# Redesigning a nanobody against a DUF2384 domain protein

The target was a DUF2384 domain-containing protein from Hyphomicrobiales. Its site was largely helical, centred on a helix near the C-terminus, and the binder was a 114-residue nanobody.

Target sequence: MKTLLNRLSIATGIGDNAPDEPGARVGYRLARMSKAARQRAEALRRIAIEDLGSSERADRWLSERVPFLGHRRPIDMMHTRKGTAAVEHTLFNMRHGIYS

Starting nanobody: QVQLVETGGGLVQPGGSLRLSCTASGFNSGLSSMTWYRQAPGKQRELVAVINVILNITNYTDSVRGRFTISRDNTKNMVYLQMNSLKPEDTAVYYCNVWHSNSWGQGTQVTVSS

All structures and binding outcomes here were computed, not measured. Numbering runs sequentially along each chain rather than by an antibody scheme.

At the start, target E88 accepted hydrogen bonds from the binder's S32 and S33 in CDR1 and W99 in CDR3. CDR2 lay against target R81, K82, A85 and H89, while binder T35, Y37, L47 and V50 covered target F92 and H96.

## Round 1

With N56→G in CDR2 and W99→F and N102→S in CDR3, the binder was predicted to be tighter than the starting design. The tryptophan had rested on target I47, E88 and F92. The phenylalanine made no persistent contact in this model, and positions 56 and 102 made none before or after, so the contacts did not explain the gain. This variant became the parent sequence.

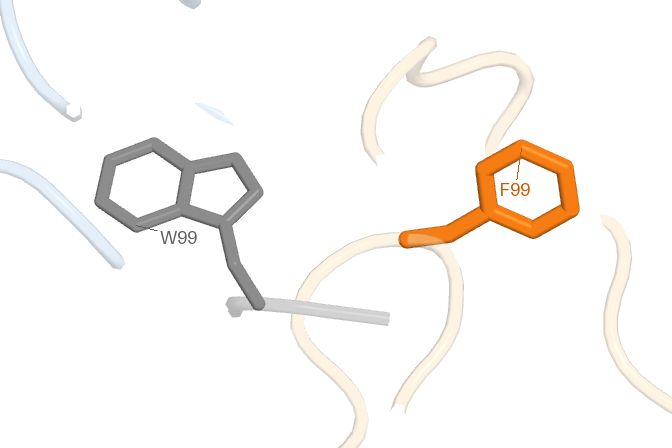
W99→F, with the old binder laid onto the new pose and no target residue close enough to draw; close-ups show old side chains gray, new ones orange and target residues blue. Throughout, dashed lines are the polar contacts of just the one model drawn; the description keeps to bonds found in a majority of the models.

## Round 2

The S33→M variant, in CDR1, was predicted to associate more readily than the parent sequence. Methionine gave up serine's side-chain hydrogen bond to target E88, kept the backbone one, and lay across E88, H89 and F92. A flexible nonpolar chain probably suited those rings better than a short hydroxyl.

Binder G30 and N52 also gained hydrogen bonds to target R81 and H89 respectively, and binder F99 now settled against target I47, E88, L91, F92 and R95. The change was kept.

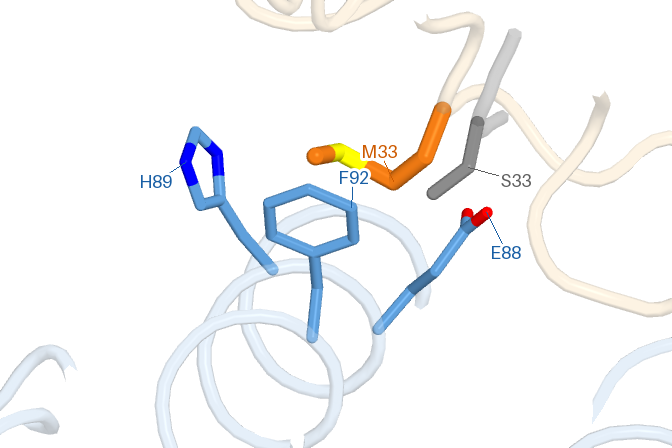
S33→M with target E88, H89 and F92.

## Round 3

Combining M33→Y with the reversions G56→N, F99→W and S102→N gave a far weaker predicted grip. No reliable pose emerged, so new contacts could not be read. A rigid tyrosine may not have fitted where methionine lay, but the reversions also undid an earlier gain. The parent sequence stayed.

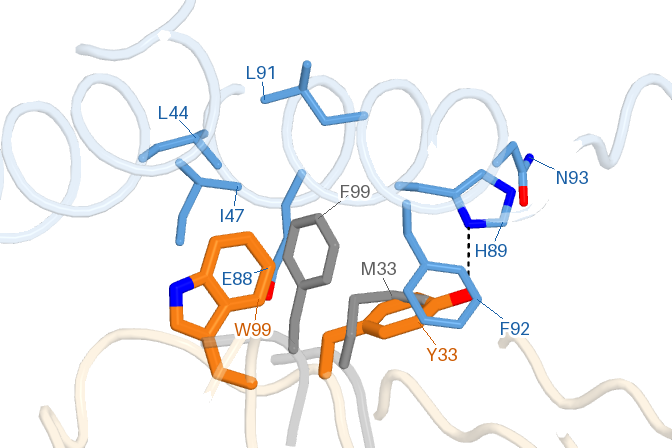
F99→W and M33→Y with target residues including I47, E88, H89 and F92.

## Round 4

G30→S, I54→F and H100→Y, one in each CDR, seemed to hurt predicted binding badly and were dropped. Serine lost glycine's backbone hydrogen bond to target R81 and only grazed R40 and R81. Isoleucine had spanned target R81, K82 and A85, whereas phenylalanine reached only R81, suggesting that a ring sat poorly on this turn of helix. Tyrosine met target I47 as histidine had.

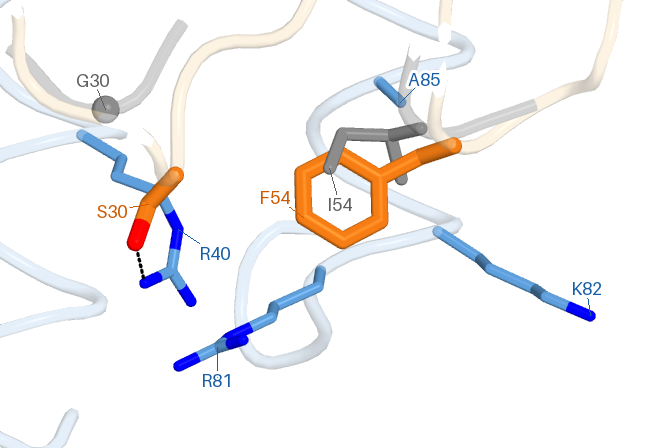
I54→F and G30→S with target R40, R81, K82 and A85.

## Round 5

L31→F and S32→T in CDR1, with N52→D and I54→V in CDR2, made the modelled binder far looser. Asparagine had hydrogen-bonded to target H89 and the A85 backbone; aspartate instead put a negative charge near E88. Repulsion may explain why binder T32 lost steady contact and M33 lost its backbone bond to that glutamate. Phenylalanine still touched target E88, while valine held K82 and A85 but not R81. None was kept.

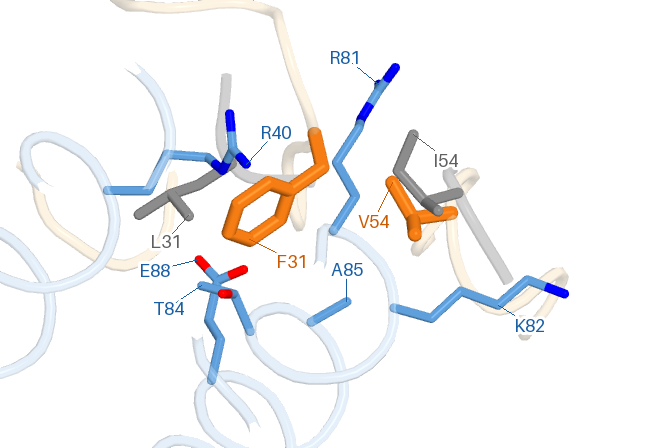
L31→F and I54→V, the old binder laid onto the new pose, with target residues including R81, K82, A85 and E88.

## Round 6

The variant carrying G30→A, M34→R, I54→V and H100→G was expected to associate more readily than the parent sequence. Alanine traded the backbone bond to target R81 for packing against R40. Valine covered target R81, K82 and A85 with one carbon fewer, glycine largely withdrew from I47, and binder position 34 in CDR1 had no lasting contact either way. No single change could be credited, and all four went forward.

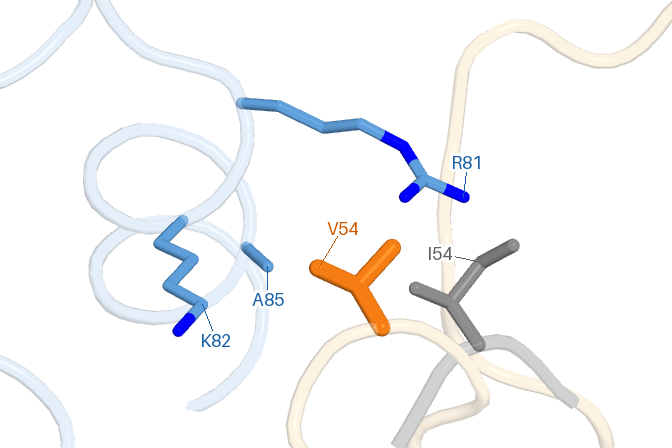
I54→V with target R81, K82 and A85.

## Round 7

The form with A30→Y, L31→H, V54→W and I57→H was predicted to grip less tightly. Tyrosine added a hydrogen bond to target Q39, but binder H31 only brushed target I47 and E88. In CDR2, tryptophan missed target K82, and histidine kept H89 while losing isoleucine's reach to T3 and R7. The lost aliphatic packing plausibly outweighed the new bond, and the parent sequence stood.

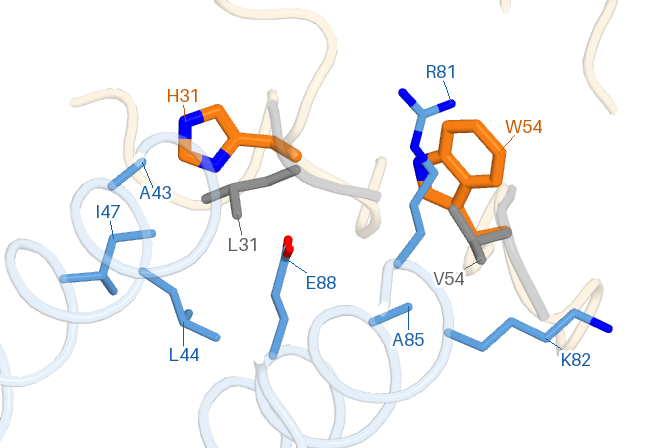
V54→W and L31→H with target residues including I47, R81, K82, A85 and E88.

## Round 8

F99→S, alone in CDR3, seemed not to matter for predicted binding. The ring's packing against target I47, E88, L91, F92 and R95 gave way to a hydrogen bond with E88, and binder S32 picked up target A85. Either these contacts compensated or the ring contributed less than its footprint suggested. Phenylalanine was retained.

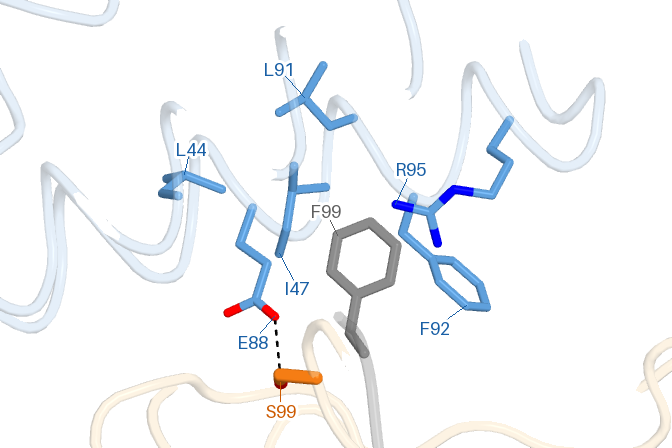
F99→S with target L44, I47, E88, L91, F92 and R95.

## Round 9

With A30→Y, S32→D, N52→L and G100→D, the binder was computed to be far looser. The model could not place it with confidence. Aspartate replaced a hydrogen-bond donor to target E88 with a like charge, and leucine could not reproduce asparagine's bonds to target A85 and H89; either might have contributed. The set was discarded.

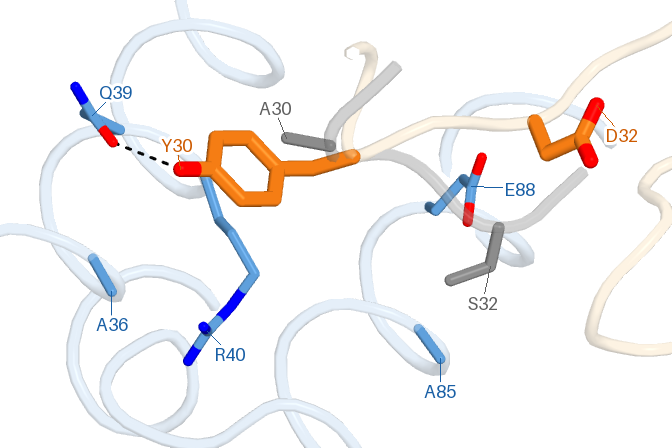
A30→Y and S32→D with target A36, Q39, R40, A85 and E88.

## Round 10

The A30→P, S32→Y, V54→I and L55→Y variant was predicted to associate about as readily as the parent sequence, which remained. Binder Y32 lost the side-chain bond to target E88 but kept the backbone one, bonded to R40 and lay along R81, T84 and A85. Binder Y55 exchanged its hold on target R7 for a bond to the K82 backbone. Proline stayed against target R40, and isoleucine missed R81. Gains and losses apparently balanced.

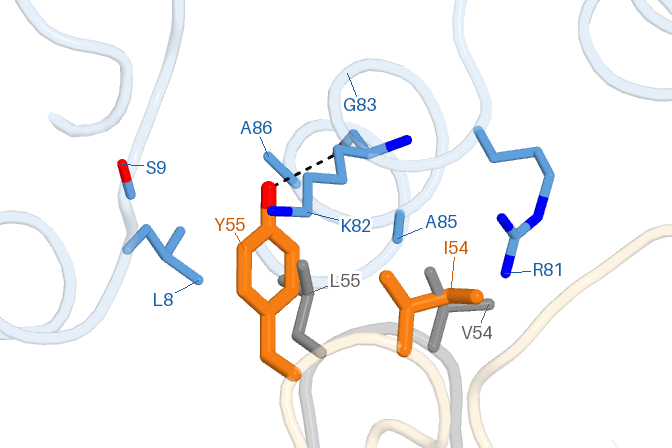
L55→Y and V54→I with target residues including R81, K82, A85 and A86.

## Round 11

The form bearing L31→F, S32→T, T35→W and F99→Y gripped about as tightly in the prediction. Phenylalanine extended onto the nonpolar target residues A43, L44 and I47, threonine preserved serine's bonds to E88, and tryptophan stayed on F92. Tyrosine lost target L91 but bonded to the F92 backbone. The extra bulk seemed to fit without net benefit and was not adopted.

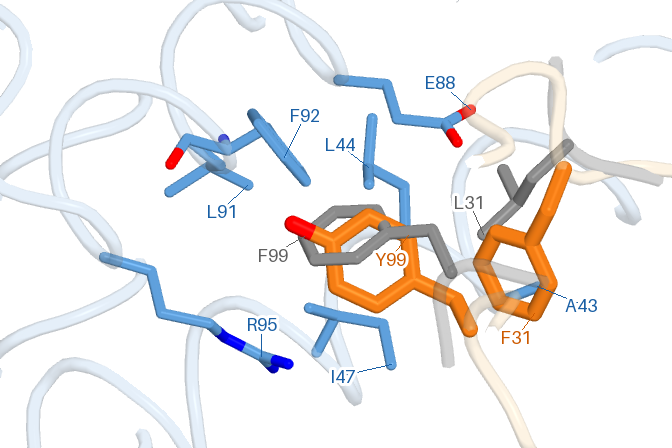
F99→Y and L31→F with target residues including A43, L44, I47, E88 and F92.

## Round 12

S32→G, V54→T, G56→N and F99→W appeared to hurt computed binding severely. Glycine removed the hydroxyl that bonded to target E88, the more polar threonine lost K82, and binder L55 slipped off target A86. Tryptophan met the same residues as phenylalanine, and asparagine made no stable contact. Unlike the earlier tyrosine at binder position 32, glycine offered nothing in exchange for the lost bond, which may have mattered. The parent sequence stayed.

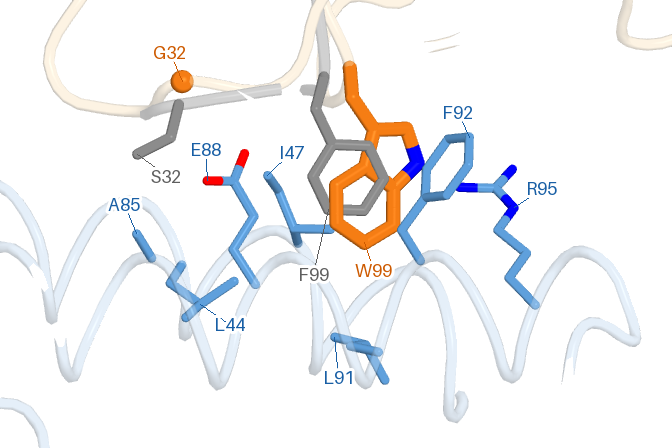
F99→W and S32→G with target residues including I47, A85, E88 and F92.

## Round 13

A30→L, M33→P, V54→I and G100→H left the binder far looser in the model and were dropped. Proline still touched target E88, H89 and F92 but had no amide hydrogen to donate to E88. The disturbance seemed to spread: binder S32 lost its backbone bond to that glutamate, and N52 its bond to target A85. Leucine left target R40 and isoleucine held only A85. Histidine's new bonds to target E50 and D51 evidently did not compensate.

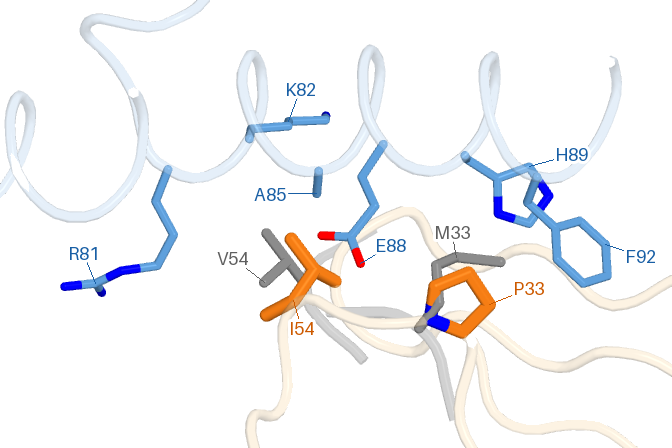
M33→P and V54→I with target R81, K82, A85, E88, H89 and F92.

## Round 14

The L31→Y, N52→M, L55→E and F99→I variant was expected to associate far less readily, and it gave no trustworthy pose. Possible causes were the loss of asparagine's hydrogen bonds and the arrival of a charge where leucine had nestled among target R7, K82, A85 and A86. Nothing was carried forward.

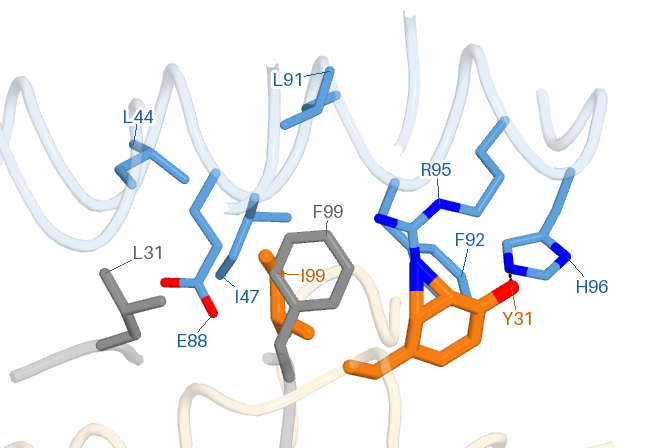
F99→I and L31→Y with target residues including I47, E88, L91 and F92.

## Round 15

With L31→Y, S32→T and V54→I, the binder was predicted to grip about as tightly as before. Tyrosine only skimmed target E88, but threonine maintained the hydrogen bonds to it and added packing on A85. Isoleucine covered target R81, K82 and A85 as valine had. The conserved chemistry probably explained the tie, and the parent sequence was retained.

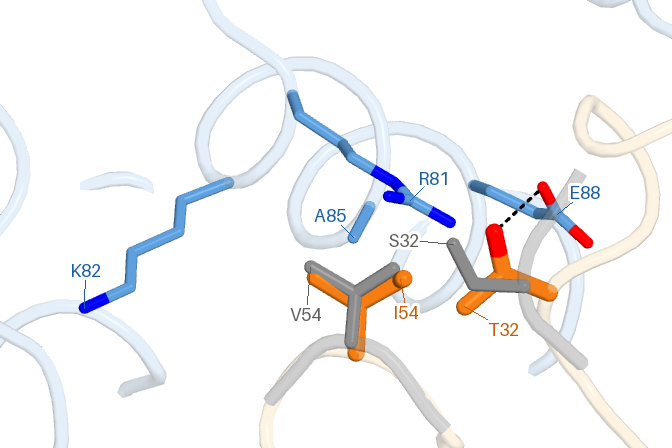
V54→I and S32→T with target R81, K82, A85 and E88.

## Round 16

L31→W, L55→F and F99→A seemed to hurt predicted binding and were not kept. Tryptophan reached target A43, L44 and I47, and binder F55 added target L4, but alanine touched only E88. Binder N52 also lost its bond to target A85, and V54 its contact with target R81. Since serine had been tolerated at binder position 99, losing the ring was an incomplete explanation; alanine's lack of a hydroxyl or a shift in CDR2 may have contributed.

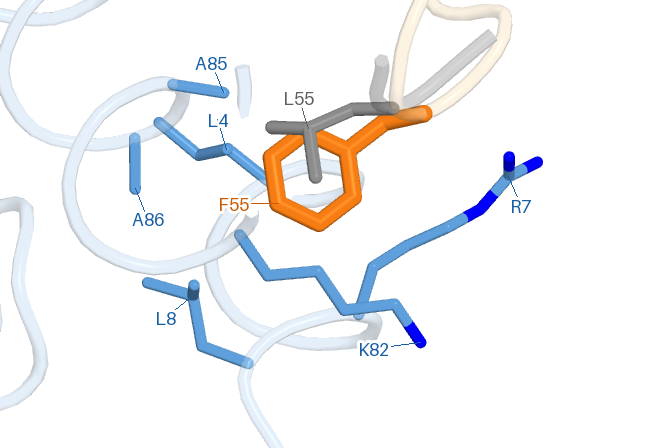
L55→F with target L4, R7, L8, K82, A85 and A86.

## What this target wanted

The best design came from round 6 and was predicted to bind far better than the start, with a confidently modelled interface. It carried G30→A, S33→M, M34→R, I54→V, N56→G, W99→F, H100→G and N102→S.

Final nanobody: QVQLVETGGGLVQPGGSLRLSCTASGFNSALSMRTWYRQAPGKQRELVAVINVVLGITNYTDSVRGRFTISRDNTKNMVYLQMNSLKPEDTAVYYCNVFGSSSWGQGTQVTVSS

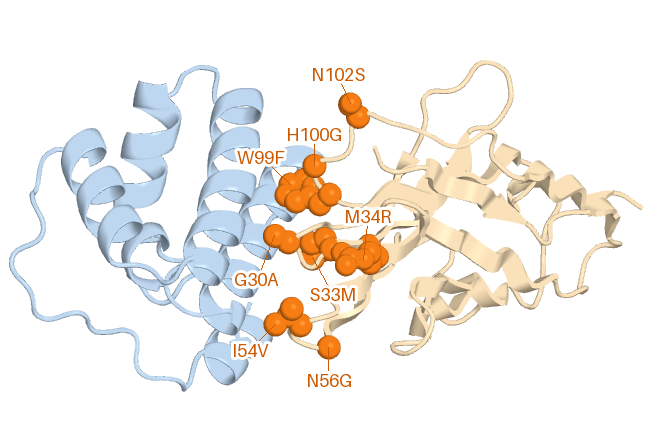
The whole final complex, target pale blue and binder pale orange, with side chains that differ from the start as orange spheres.

The predictions favored a binder that held target E88 through backbone hydrogen bonds from positions 32 and 33. Position 32 suited serine or threonine, with tyrosine tolerated. Methionine at 33, lying over target H89 and F92, was the only improvement isolated by a single change. In CDR2, the models favored asparagine at 52 to bond with target A85 and H89, and aliphatic side chains at 54, 55 and 57. Binder T35, Y37, L47 and V50 covered target F92 and H96, while position 99 accepted phenylalanine, tyrosine or serine.

The predictions disfavored variants with acidic residues near target E88, or with glycine at binder position 32, proline or tyrosine at 33, a replacement for N52, or an aromatic ring at 54. Restoring N56 and W99 together also fared poorly. Each of these came with other changes, so the individual cautions remained inferences.